The target is adenosylcobinamide kinase from Eubacteriales, possibly a single domain of it: MIALVTGGAASGKSEYAESLACRWGDGPRIYLATMEARDGESLSRVDRHRRARAGKGFCTVECPRDLERLSIPSGSTVLLECLTNLLANEMYPQGDFIPDPTGKILAELEHLLERAAHLVVVSGEVFSQPAPEGMEAYLFALGTLHRELARRADLVVESVYGIPVYGKCPKGWVE

The starting design is a 75-residue minibinder: QRPPLGPSANQEEFQKIFEKQLAKAKEIVANGGDEEDEEELEEELAEEIEDADEDQRIAMMVALRAMLRHLRSQR

Co-folded model of the target and the binder:
Amino acid sequence: MIALVTGGAASGKSEYAESLACRWGDGPRIYLATMEARDGESLSRVDRHRRARAGKGFCTVECPRDLERLSIPSGSTVLLECLTNLLANEMYPQGDFIPDPTGKILAELEHLLERAAHLVVVSGEVFSQPAPEGMEAYLFALGTLHRELARRADLVVESVYGIPVYGKCPKGWVE
Amino acid sequence: QRPPLGPSANQEEFQKIFEKQLAKAKEIVANGGDEEDEEELEEELAEEIEDADEDQRIAMMVALRAMLRHLRSQR
């Protein structure tokens, strides 16, 4: 199954996404951390995520860009946190600007799904902003990724003050 | 059965609509717009895409909301 989980800061989106990943599979649970510690991850956030992952049986893999290089166990449930930082990283991979990495990212996610049984993608706010001259390209690419993922997903959820709001769910979905 | 992840056959049409919505979203946030202004933009999008299939309508709305959320985080 594929889920897209969105929300603002302190919305409960990470808790919802983690609970969802724990429900979906008996296979390995992989937490893909896409935020580079140097680029805006606060120490308190890093510590909070690490504790939550350890308590829920996630294996953490740091992969800020180039998802194609991942090797994951077949039948894994993958929790990608977060799409917004992955996009920023792919637009500036080596200091050069790449205005539209969406085709690359989507193709890499498709390759990941050849091995993963389930994918949960988290999308939120970023603490590090793209350079002003790249902002329009970033917003357009961000919208493209959300559109393509939301079309494909079985579940689309916005977390608002800890309450899941379903944009799309399977018939008979039980919270 | 889900189609593969990757650019869809109607991506060009979607991109044109989204470009218009991006310009409007930027104006709302730049002018200090509130939830009512954002709701009006969402209603305009819903009318523009009312003939699209349900999955495409959901996808477009999710994309607009993600963009508005990002723009608000910069204020």

The site is largely helical. The binder's third helix lies along target residues Y138 to R151, reaching K168 at one end and Q129 at the other. Its first helix meets E136, L139 and F140, and its N-terminal loop runs past E110, R152 and D154. Mutations are always in the binder, while residues numbered above 75, and any others so marked, are the target's.

Every structure and every effect on binding here is a computed prediction, not a measurement. Each candidate is compared with the baseline, the best design up to that point.

Problem. R2 forms a salt bridge with D154 and touches R152, while V62 rests against H146 and A150. With R2D+V62I, is the binder predicted to become less sticky?

Solution. Yes, far less, and no reliable binding arrangement emerges. Aspartate would face D154 with a like charge, and isoleucine may crowd its neighbors, but the two effects cannot be separated.

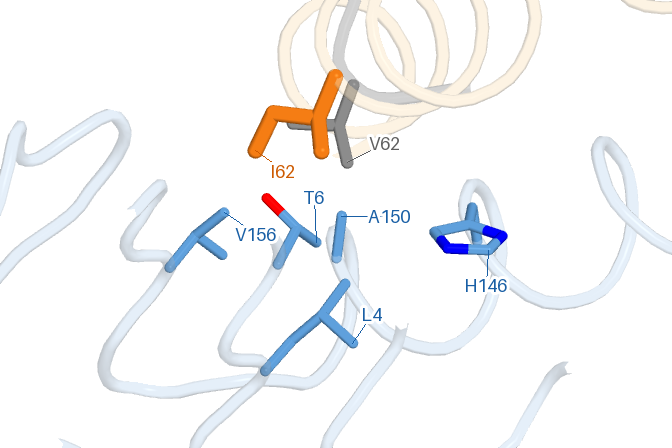
V62I is overlaid on the earlier pose near target L4, H146 and A150, with the old side chain gray, the new one orange and target residues blue. Throughout, dashed lines are the polar contacts of just the one model drawn; the discussion ignores those that don't recur across predictions.

Problem. A59 sits against R147, A150 and R151, and H70 against Y138, L139 and L142. The claim is that A59D+H70V and the baseline are predicted to bind about equally. True or false?

Solution. False; the candidate is predicted to bind worse, and it docks differently. D59 pairs with target K13, while V70 meets Y92, G134 and M135. Adding charge at a snug position, shrinking residue 70, or both may undermine the original fit.

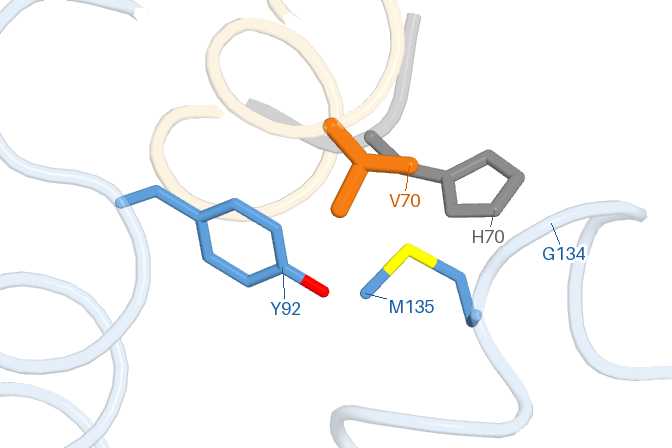
H70V is shown with target Y92, G134 and M135, the old binder superimposed on the new pose.

Problem. R2V+H70I replaces the arginine paired with D154 and the histidine beside Y138 and L139. Does it retain less predicted affinity than the baseline?

Solution. Yes, much less, and its placement is uncertain. Valine cannot make the salt bridge, and branched isoleucine may be a poor substitute for a flat ring.

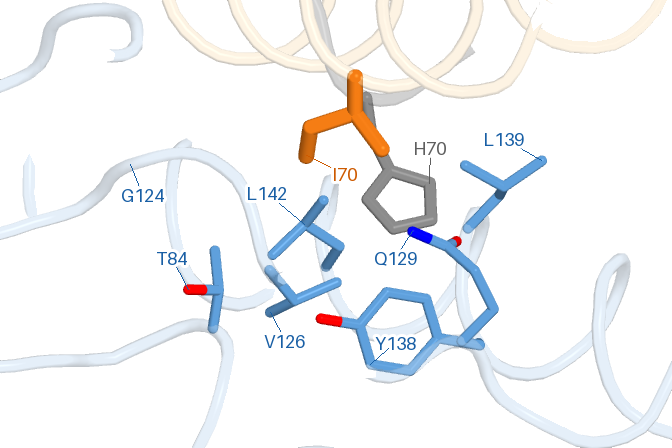
H70I is overlaid on the earlier pose near target Y138, L139 and L142.

Problem. L22, in the first helix, touches L139, and D55, in the third, pairs with K168. Does L22K+D55E strengthen or weaken the modelled complex?

Solution. It weakens it greatly in the model, leaving no dependable pose. Glutamate keeps the negative charge, though with a longer reach, while lysine gives up leucine's hydrophobic packing. Either could contribute.

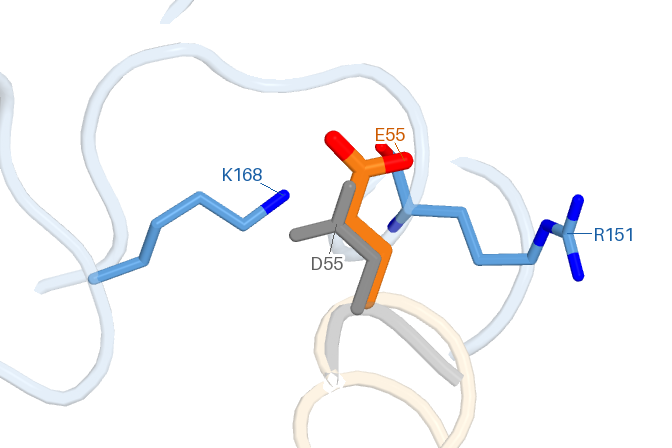
D55E is overlaid on the earlier pose near target R151 and K168.

Problem. F14, in the first helix, has no consistent target contact, and V62 lies against H146 and A150. Would you expect F14M+V62L to make a better or a worse binder?

Solution. A far worse one by prediction, with no convincing placement. Both enlargements at 62 accompany steep losses, which suggests limited room, although F14 might also support the binder's own fold.

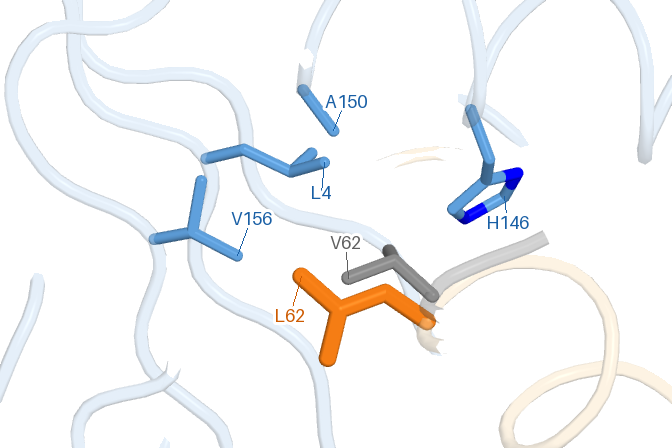
V62L is overlaid on the earlier pose near target H146, A150 and V156.

Problem. Q15, in the first helix, leans on F140, and H70 on Y138, L139 and L142. Does Q15F+H70W make the binder less sticky in the model?

Solution. Yes, it is predicted to be much less sticky, and no trustworthy pose is found. Aromatic rings can suit such hydrophobic surroundings, but one or both of these may be too bulky.

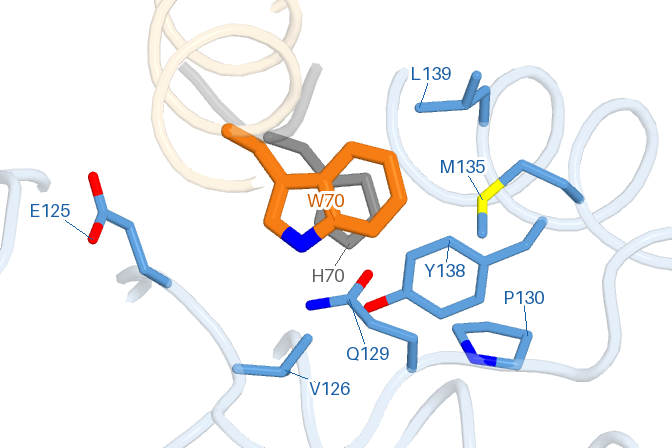
H70W is overlaid on the earlier pose near target V126, M135, Y138 and L139.

Problem. P3 touches R152 and hydrogen-bonds to it through the backbone, while M60 lies against R147. True or false: P3T+M60L is predicted to bind about as well as the baseline?

Solution. False; predicted binding is far worse, and the arrangement is unresolved. Threonine may loosen the loop, or branched leucine may fit less readily than flexible methionine. The contacts do not settle it.

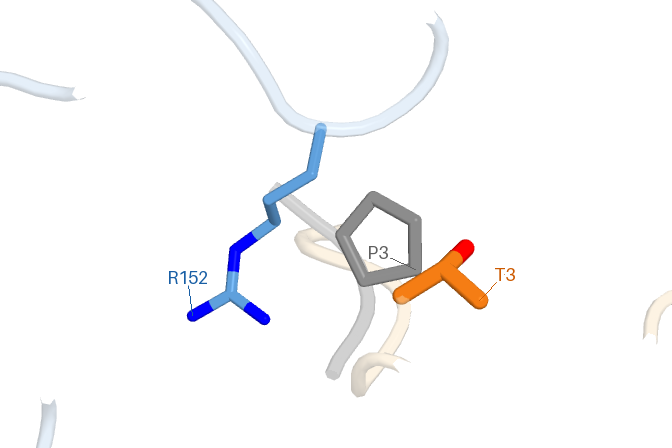
P3T is shown with target R152.

Problem. H70 lies beside Y138, L139 and L142, and S73, near the end of the same helix, touches E125. Does H70K+S73R retain less computed affinity?

Solution. Yes, far less, with no credible docking. Arginine could in principle pair with E125, but lysine brings a charge into a hydrophobic patch, which is probably costly.

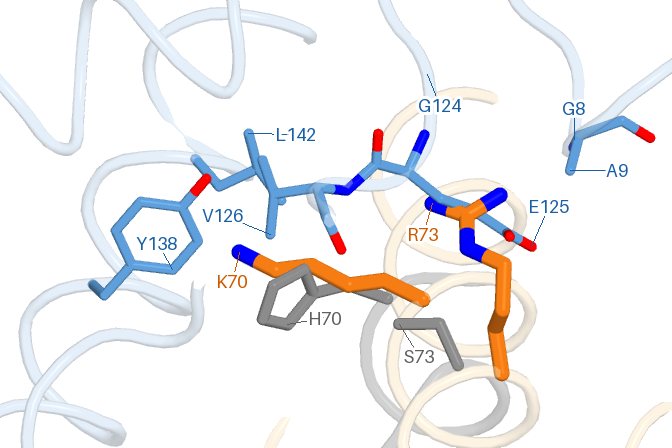
H70K+S73R is overlaid on the earlier pose near target E125, Y138 and L142.

Problem. P3 holds R152 through packing and a backbone hydrogen bond, and H70 meets Y138, L139 and L142. Does P3Q+H70F strengthen or weaken the predicted complex?

Solution. It strengthens the predicted complex, and both mutations enter the baseline. F70 nestles among V126, P130, M135, Y138 and L139, where a nonpolar ring plausibly fits better than polar histidine. Q3 keeps the backbone bond to R152 and adds a hydrogen bond to R151, so it may share the credit. Elsewhere, binder L5 gains L149, while P4 loses its bond to R152 and R2 leaves target I2.

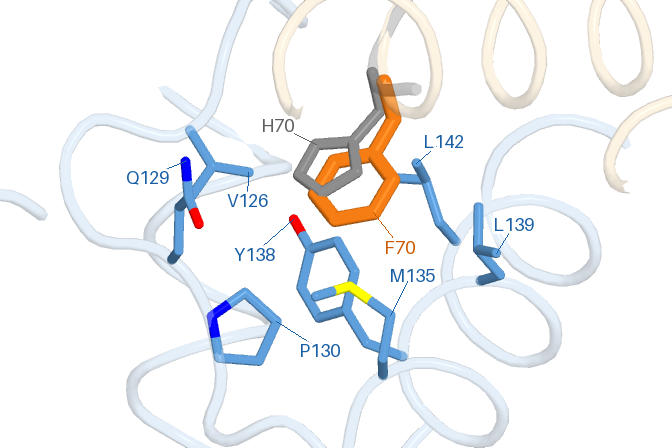
H70F is shown with target V126, P130, M135, Y138 and L139.

Problem. A63 sits against G143, and F70 occupies the hydrophobic pocket running from V126 to L139. Is A63Q+F70H predicted to give a better or a worse binder?

Solution. A much worse binder, by prediction. H70 keeps M135 and L139 but misses V126, P130 and Y138, which likely costs useful packing. Q63 still touches G143 and hydrogen-bonds to R147, yet its bulk may shift the helix: binder V62 loses A150 and A66 loses H146. Fresh contacts with F140, R151 and V156 do not compensate.

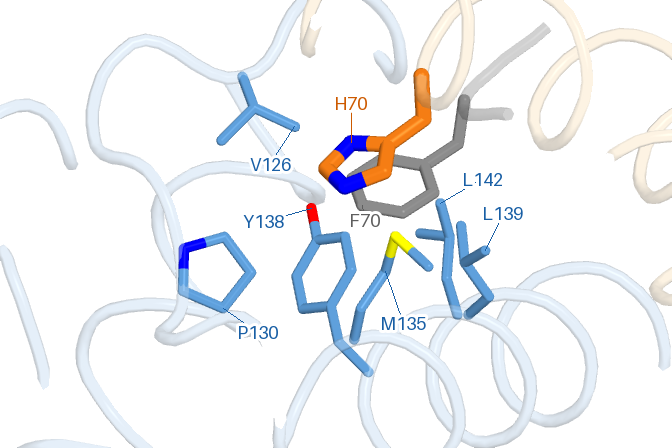
F70H is shown with target V126, P130, M135, Y138 and L139.

Problem. R2 pairs with D154 while lying close to the like-charged R152, and F70 sits in its pocket. With R2D+F70H, is the binder expected to become less sticky?

Solution. Yes, predicted stickiness drops sharply, and no clear pose remains. Aspartate might attract R152, but it gives up the D154 bridge, while histidine probably weakens the pocket contact.

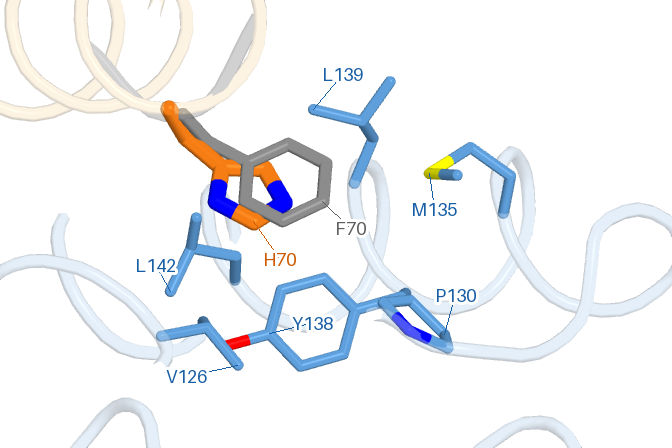
F70H is overlaid on the earlier pose near target V126, M135, Y138 and L139.

Problem. R2 bridges to D154, and Q74, just past the third helix, hydrogen-bonds to Q129. The claim is that R2D+Q74R matches the baseline in predicted binding. True or false?

Solution. False; it is predicted to bind far worse and cannot be placed reliably. The loss comes even with F70 intact, adding to the suspicion against R2D, though disrupting the Q129 bond could also matter.

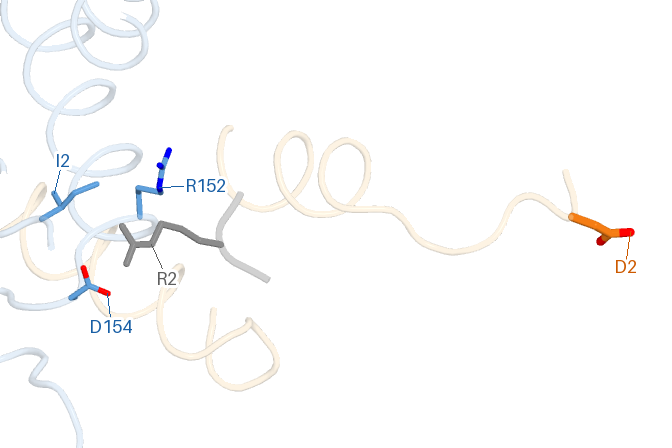
R2D is overlaid on the earlier pose near target I2, R152 and D154.

Problem. In the N-terminal loop, Q3 hydrogen-bonds to R151 and R152, while S8 only grazes E148 and R151. Does Q3P+S8P retain less predicted affinity?

Solution. No, it is predicted to hold more, and both mutations join the baseline. The restored P3 makes a backbone bond to R151, and P8 settles against T144 and E148. Binder L5 gains E148 and Q11 gains F140, although V62 loses A150 and A66 eases away from H146. The prolines may together stiffen the loop in a useful shape, and the glutamine at 3 is evidently dispensable.

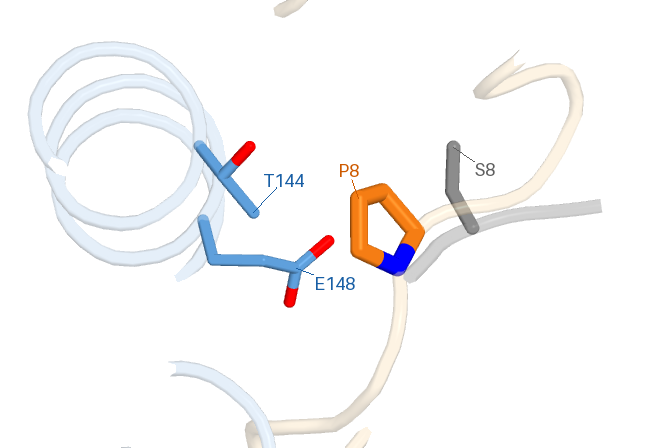
S8P is shown with target T144 and E148, the old binder superimposed on the new pose.

Problem. L22 now touches E136, and A63 faces G143. Does L22V+A63R strengthen or weaken the computed complex?

Solution. It weakens it severely in the prediction, leaving the pose in doubt. Like glutamine earlier, arginine may be too large where the helix passes close to a glycine, and it brings positive charge near R147. Valine could also cost packing and helix stability.

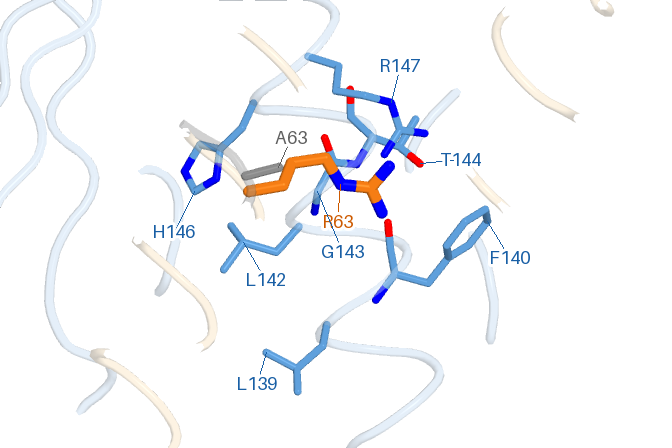
A63R is overlaid on the earlier pose near target G143, H146 and R147.

Problem. R2 retains its bridge to D154, and F70 its contacts with V126, P130, M135, Y138 and L139. Should we expect a better or a worse binder from R2Q+F70I?

Solution. A far worse one is predicted, without a settled pose. Glutamine is long and polar but uncharged, and isoleucine is hydrophobic but has no ring. Charge at 2, shape at 70, or both seem to matter.

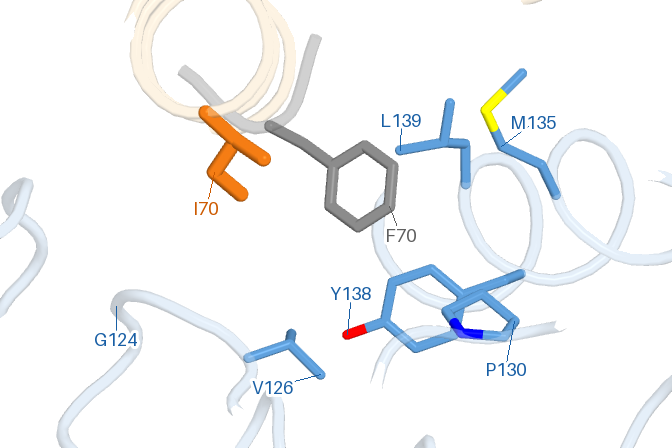
F70I is overlaid on the earlier pose near target V126, M135, Y138 and L139.

Problem. P7, in the N-terminal loop, makes no lasting target contact, and R65, in the third helix, just brushes E158. Does P7F+R65K leave the modelled binder less sticky?

Solution. Yes, it is predicted to be far less sticky, with no dependable placement. Such slight contacts do not explain the loss, though P7 may help shape the loop.

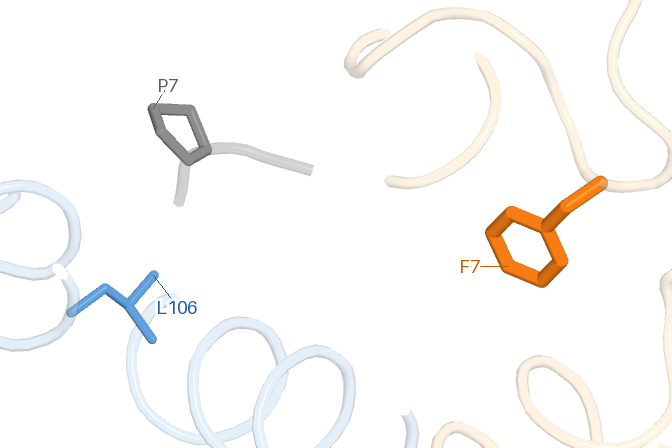
P7F is overlaid on the earlier pose near target L106.

Problem. E19, in the first helix, lies near the like-charged E136, and A66, in the third, lightly touches H146. True or false: E19D+A66E is predicted to bind about as well as the baseline?

Solution. False; predicted binding is much worse, and the docking is uncertain. Aspartate keeps the negative charge and is less suited to a helix, while glutamate may not fit the space that alanine occupies.

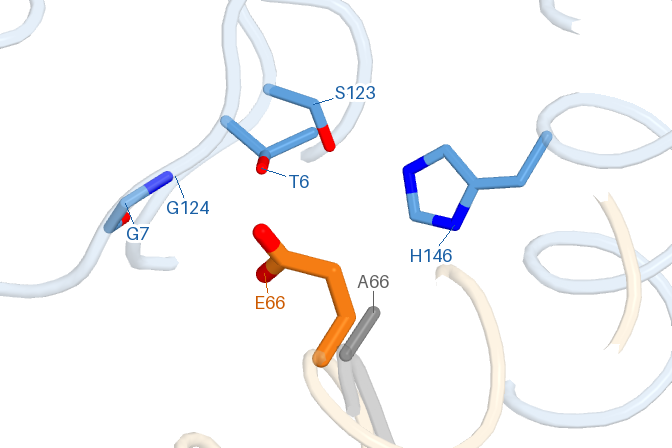
A66E is overlaid on the earlier pose near target T6, G7 and H146.

Problem. L5 sits among L106, L109, E110, E148, L149 and R152, with a backbone bond to E110, while G6 skims L106 and E148. Does L5A+G6D retain less computed affinity?

Solution. Yes, far less, and no convincing pose appears. Alanine probably leaves a leucine-lined hollow unfilled, while aspartate restricts the backbone and adds negative charge near E148.

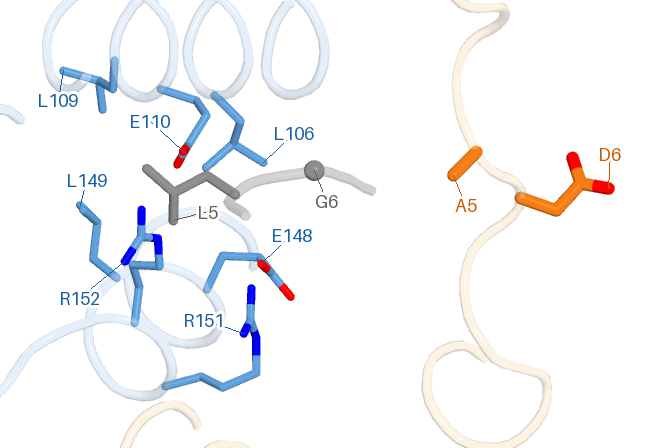
L5A+G6D is overlaid on the earlier pose near target L106, L109, E148 and L149.

The best design overall is the Q3P+S8P candidate, which differs from the start only by S8P+H70F: QRPPLGPPANQEEFQKIFEKQLAKAKEIVANGGDEEDEEELEEELAEEIEDADEDQRIAMMVALRAMLRFLRSQR

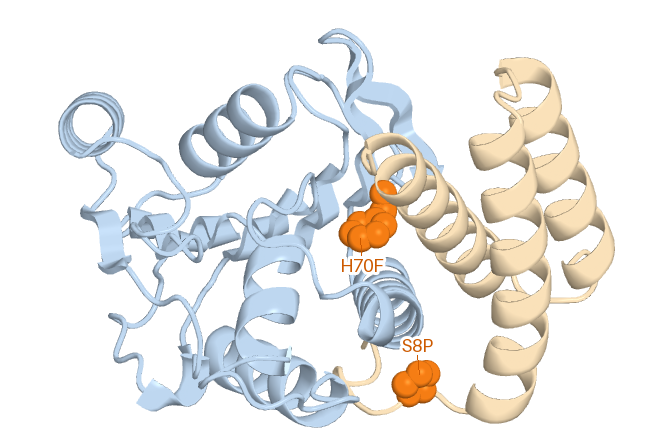
The whole final complex is shown with the target pale blue, the binder pale orange and the side chains that differ from the start as orange spheres.

This design is predicted to bind far better than the start, with a confidently modelled interface. Because mutations always come in pairs, the preferences at single positions remain inferences.

The predictions favor a hydrophobic anchor at each end of the site: phenylalanine at binder position 70, among V126, P130, M135, Y138 and L139, and leucine at 5, among L106, L109 and L149. They favor a proline-rich N-terminal loop, with P8 against T144 and E148 and backbone bonds to E110 and R151. Along the third helix they favor compact side chains at 59, 62, 63 and 66, close to G143, H146 and R147. The first helix covers F140 with binder Q11, Q15 and F18, and salt bridges link binder R2 to D154, D55 to K168 and R69 to E158.

The predictions argue against removing the positive charge at 2, shrinking L5, and adding bulk or charge to the compact helix positions. At 70 they disfavor polar, branched or oversized replacements for phenylalanine.